Antibody side chains against the ribonuclease VapC

The target was the ribonuclease VapC from Verrucomicrobiota, possibly a single domain of it: MIGCLLDTGPLVTLLDRAEPEHASVSNFLSHFQGYRLLTTGAVITEAFHFLSDVREGPERLVSFLAESATEVYDAFGPAALSTAARLMAKYADRPMDFADATLVWLAEQTGTDRVLTLDRRGFRAYRFGRSRRFHLVLDA

The starting antibody Fv, with its heavy chain (HC) and light chain (LC) each numbered sequentially, was: VH: QVQLQQPGAELVKPGASVKLSCKASGYTADFLSMNWVKQRPGQGLEWIGNISTIYDSTHYNEKFKNKATLTVDTSSSTAYMQLSSLTSDDSAVYYCANISNKFAYWGQGTLVTVSA VL: DIVMTQAAPSVPVTPGESVSISCRSSKSFDNEYGVSILYWFLQRPGQSPQLLIYRTSDRYSGVPDRFSGSGSGTAFTLRISRVEAEDVGVYYCLQLYGGLSTFGAGTKLELK

Here is the predicted structure of the unmutated complex.
């Protein structure tokens, strides 16, 4: 399965012009149209939280998910939750938050090794499957 | 239920400008991007450009860079294309289309006739 | 800029036959995953175009499974098995790369 995992950071950064990296993330995503984006409910929940104070932030998030056709995976089942808890314990020194753990779980479910994230320190350290590394697409 | 509504026809004189509208309705949230497409009678489809409100970007086919100007009024959910310095070569049907990763919605087209 | 070529301006078919419609690009537009973003549209006489295939091979909702898309690199194909009368019209490919799009010139499907 070919695609790119979408983290909370780039979503919030795209939709909030006040973010320091807004211009670079917006430009990258404008060229990423037509590509397959995957994320989890945990990431979407987190994005709604951060965008609640941004003018039209929640509405623009819904519109982005629809037009990009971003696939949102349910990561709240018992197997996914157990995996997330193990990952958060394994990476407690970072620390790994729950949304990041669900993206690593999604990488295992789909074989997707590419991630759109601003958490470079975390995702450079995380592994999935048999010690597979992530490719951070914003690293140019 | 999603609809892109365009006026049926515009009659304009050579050398003038015209501003074509495309009003979106039936979306769960407002549209974020719009494409414009030209089709002369009996001929194929020609992409003019795209405007995106989420990416704050506009892209033009090089052929149309000095002919077309794309704008969006988000408050009225309406996309616009202005065509300038009209000639008989600009006589065509012009479609608006919201072409996304997984769907495409098309307007019915506006017939622009450039006639002295 | 990428040029999209549909070499056959028309293709005559007998109902029930299968047909392939070709679309070729002047250069590759694969993304970093090796996936080309290519759409297929059908325009019936007097109508706006309608989407058949997105992302080279994915059928749009409600499109019959006798339509299939394939291809990579510079060569793409729309296959229509068991052609029906409602399939008459002009088929266009559309590529998307780097924010820019280009239509092929179209291929008219005609029943004999």

None of these binders was made or assayed, and every structure and outcome was computed.

1. The first round combined HC L32→N and HC N98→Y. HC L32 had rested against target S63, F64 and E67, with a backbone hydrogen bond to E67, and HC N98 had also hydrogen-bonded to E67. The pair was expected to reduce affinity greatly, and the starting design remained the running best. No reliable pose emerged. Lost nonpolar contact or a bulky ring crowding E67 could have been responsible, but the two could not be separated.

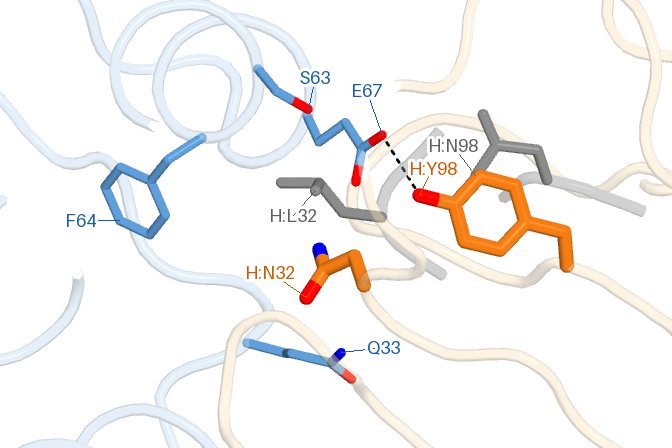
HC L32→N and HC N98→Y near target S63, F64 and E67, with old side chains gray, new ones orange and target residues blue. Here and below, any dashes link polar atoms that lie close in one sampled model; the text counts only contacts that most of the models share.

2. Next came HC S100→R, at a serine that lay against target E67. This design was inferior by the score and was set aside. Its placement was too uncertain to assign contacts. Arginine beside glutamate suggests a salt bridge, but there may have been too little room for so long a side chain.

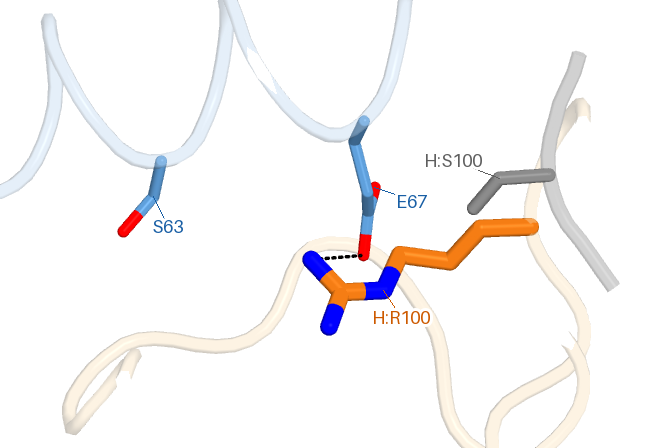
HC S100→R with target S63 and E67.

3. This round paired HC D30→Y with HC I54→R. The aspartate's backbone had hydrogen-bonded to target S63, while the isoleucine had nestled against target L14, L15 and R60. A large reduction in affinity was expected, so neither replacement was kept. The model found no dependable pose. A positive charge beside two leucines and an arginine was a plausible culprit, though the tyrosine could also have contributed.

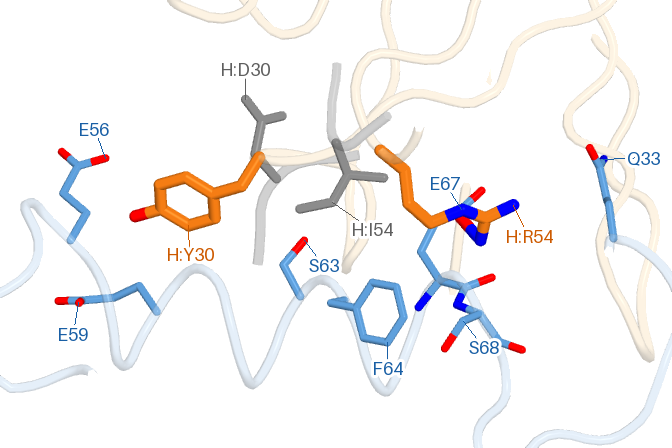
HC D30→Y and HC I54→R with target residues including E59, S63, F64 and E67.

4. LC Y33→D replaced a ring that leaned on target I2 and R114. The result was far superior by the score and became the running best. The aspartate still touched I2, and it added a salt bridge to R114 along with contact and a hydrogen bond to target Y35. Nearby, LC N31 gained a hydrogen bond to the backbone of target G34. A short acid probably suited this spot because it could answer the arginine's charge while accepting a hydrogen bond from the tyrosine.

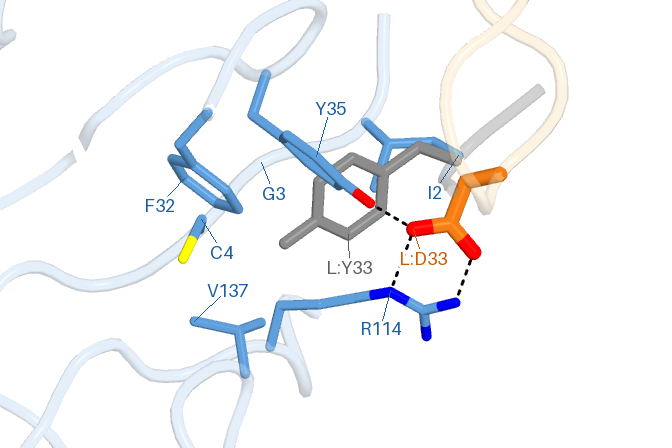
LC Y33→D with target residues including I2, Y35 and R114.

5. LC T56→I changed a residue with no consistent target contact. It was expected to reduce affinity sharply and was dropped. The isoleucine made no lasting contact either. Some contacts moved elsewhere, including the loss of the backbone bond from HC D30 to target S63, but they did not clearly explain so large an effect.

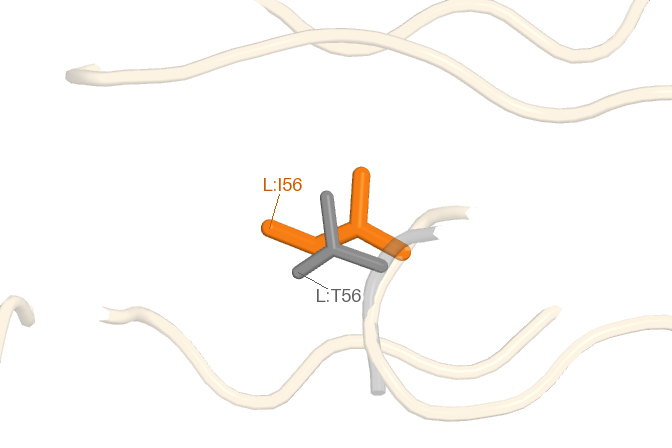
LC T56→I, with no target residue close enough to be drawn.

6. In HC T53→P, the outgoing threonine had a backbone hydrogen bond to target R17. The replacement was expected to enhance affinity and entered the running best. Proline only grazed R17 and R60. However, HC T28 now met target A66 and HC F31 met E56 and E59, while HC L32 left S63 and F64. Proline restricts the backbone, so the benefit may have come indirectly, through a resettling of the loops.

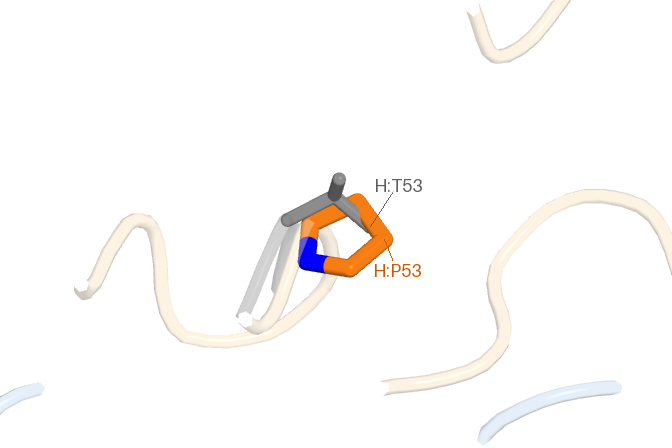
HC T53→P, shown without target residues because none lay near enough.

7. The next replacement was HC Y55→I. The tyrosine had lain against target L14, L29 and S30, its backbone hydrogen-bonded to S26. By the score, the variant was far inferior, and tyrosine stayed. Isoleucine kept the backbone bond and touched target S26, L29, S30 and F32, but it lost L14. The pose also shifted, pulling HC F31 off E56 and E59. Hydrophobic character alone apparently could not substitute for the ring's reach.

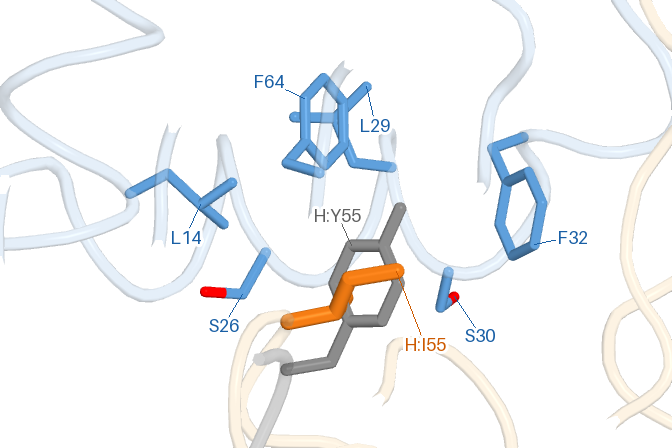
HC Y55→I with target L14, S26, L29, S30, F32 and F64.

8. HC Y55→V put valine in place of the same tyrosine, with its contacts to target L14, L29 and S30. Affinity was expected to be much reduced, and the running best stood. No trustworthy pose was obtained. Valine, shorter still than isoleucine, presumably left this patch poorly filled.

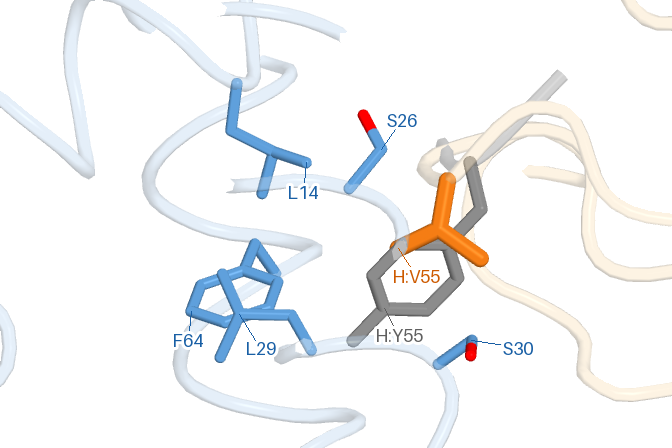
HC Y55→V with target L14, S26, L29, S30 and F64.

9. HC L32→H altered a leucine that by now only brushed target E67. The score was essentially unchanged, and leucine was retained. Histidine brushed E67 just as lightly. Elsewhere, HC F31 gained a backbone bond to target S63, HC I54 lost L14 and L15, and HC D30 approached the like-charged E59. These shifts may have offset one another, with position 32 itself contributing little in this pose.

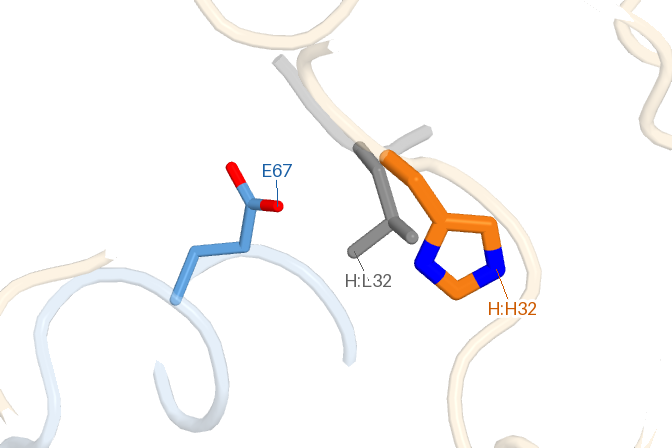
HC L32→H beside target E67.

10. Two replacements came together, LC D33→E and LC D58→V. LC D33 had touched target I2, hydrogen-bonded to Y35 and formed a salt bridge with R114, whereas LC D58 had scarcely reached target M1. The combination was expected to reduce affinity and was not carried forward. Glutamate still lay against I2 and Y35 but lost both polar interactions, and valine made no regular contact. The longer acid probably fitted less well despite its identical charge, although the valine's share remained unknown.

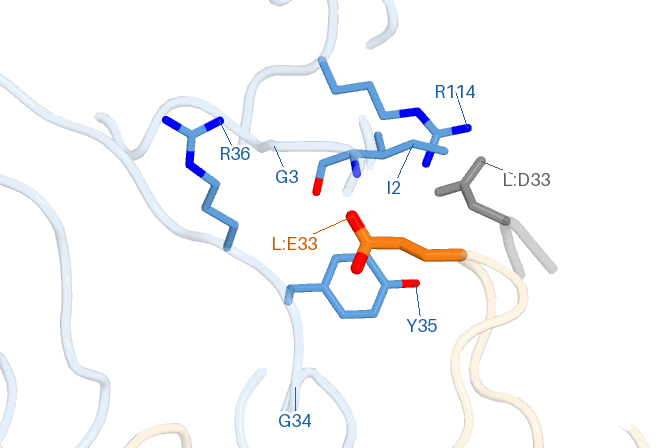
LC D33→E with target residues including I2, Y35 and R114.

11. HC Y55→S exchanged the ring lying on target L14, L29 and S30 for a small polar group. It proved far inferior by the score and was discarded. The pose could not be settled. Serine offered a hydroxyl without a ring, so together with isoleucine and valine it suggested that this site needed a large, flat side chain.

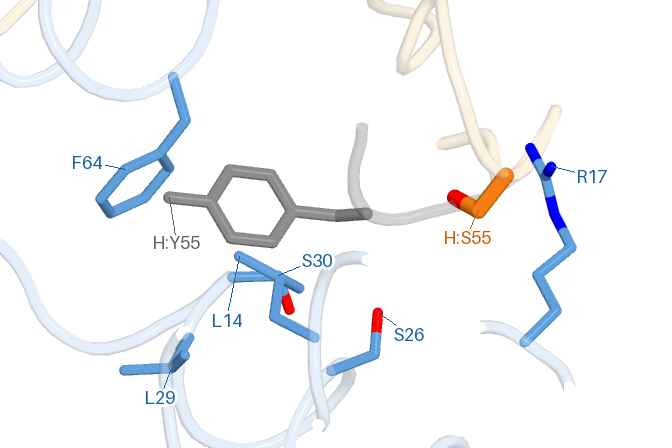
HC Y55→S, laid onto the earlier design's pose, with target residues including L14, S26, L29 and S30.

12. This round joined HC T28→G and HC P53→D. The threonine had rested on target A66, and the proline had only skimmed R17 and R60. Together they were expected to enhance affinity, and both entered the running best. Aspartate formed salt bridges with both arginines and a backbone hydrogen bond to R17. The backbones of the new glycine and HC F31 bonded to target S63, while HC Y27 settled against V62 and A66. Charge pairing and a closer approach to the helix were both plausible reasons, and neither replacement could be credited alone.

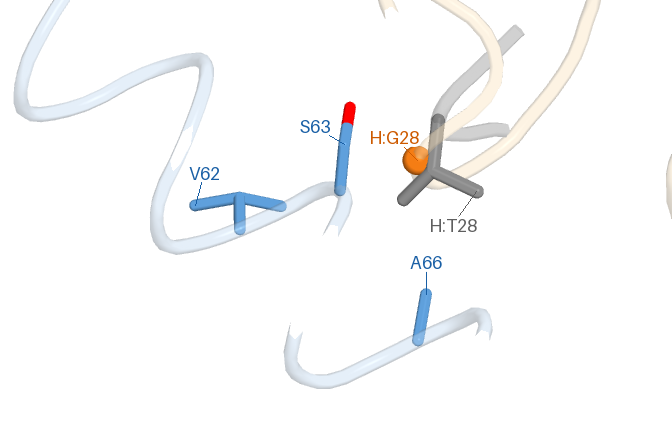
HC T28→G with target V62, S63 and A66.

13. HC K102→I changed a lysine in contact with target A69. Little change in affinity was expected, so lysine remained. Isoleucine touched A69 too, suggesting that either hydrocarbon chain could serve and that the positive charge mattered little.

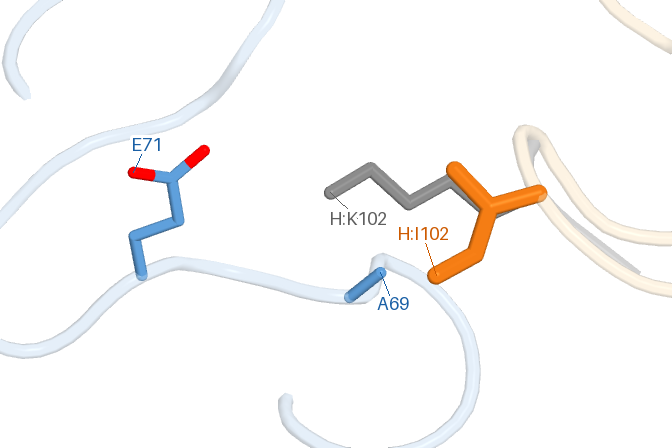
HC K102→I with target A69 and E71.

14. HC F31→S removed a ring spread across target E56, E59, R60 and S63, at a position whose backbone also bonded to S63. The score marked this design as inferior, and phenylalanine was kept. Serine preserved the backbone bond but lost the ring's contacts, and HC L32 slipped off target E67. The ring had probably been useful in covering the hydrocarbon portions of those charged side chains.

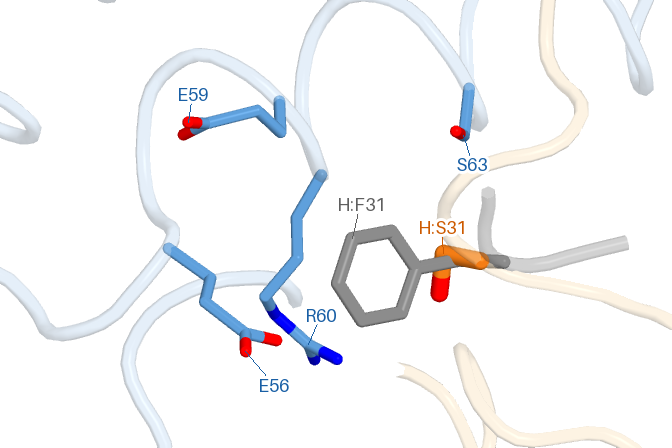
HC F31→S with target E56, E59, R60 and S63.

The best design overall came from round 12 and differed from the start by HC T28→G, HC T53→D and LC Y33→D. It was far superior to the start by the score, and its interface was predicted with confidence.

Its sequence was: VH: QVQLQQPGAELVKPGASVKLSCKASGYGADFLSMNWVKQRPGQGLEWIGNISDIYDSTHYNEKFKNKATLTVDTSSSTAYMQLSSLTSDDSAVYYCANISNKFAYWGQGTLVTVSA VL: DIVMTQAAPSVPVTPGESVSISCRSSKSFDNEDGVSILYWFLQRPGQSPQLLIYRTSDRYSGVPDRFSGSGSGTAFTLRISRVEAEDVGVYYCLQLYGGLSTFGAGTKLELK

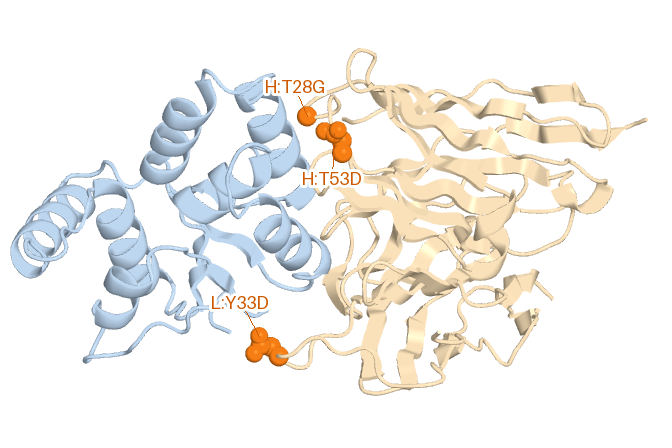
The final complex, with the target pale blue, the binder pale orange and side chains that differ from the start as orange spheres.

The predictions favored short acids facing the target's arginines. The clearest case was aspartate at LC 33, pairing with R114 and Y35. Aspartate at HC 53 met R17 and R60, though it was only tried alongside glycine at HC 28, and the unvaried HC D56 also paired with R17. Aromatic rings were favored at HC 55, against target L14, L29 and S30, and at HC 31, along E56 to S63. HC I54 supplied nonpolar contact with target L14, L15 and F64, while the small polar HC S33, N98 and S100 hydrogen-bonded to E67. HC 32 tolerated histidine, and HC 102 tolerated isoleucine.

The predictions argued against shrinking either ring, placing arginine at HC 100, or putting isoleucine at LC 56 despite its lack of steady target contact. More tentatively, because these replacements came in pairs, they disfavored arginine at HC 54, tyrosine at HC 98 and a longer acid at LC 33.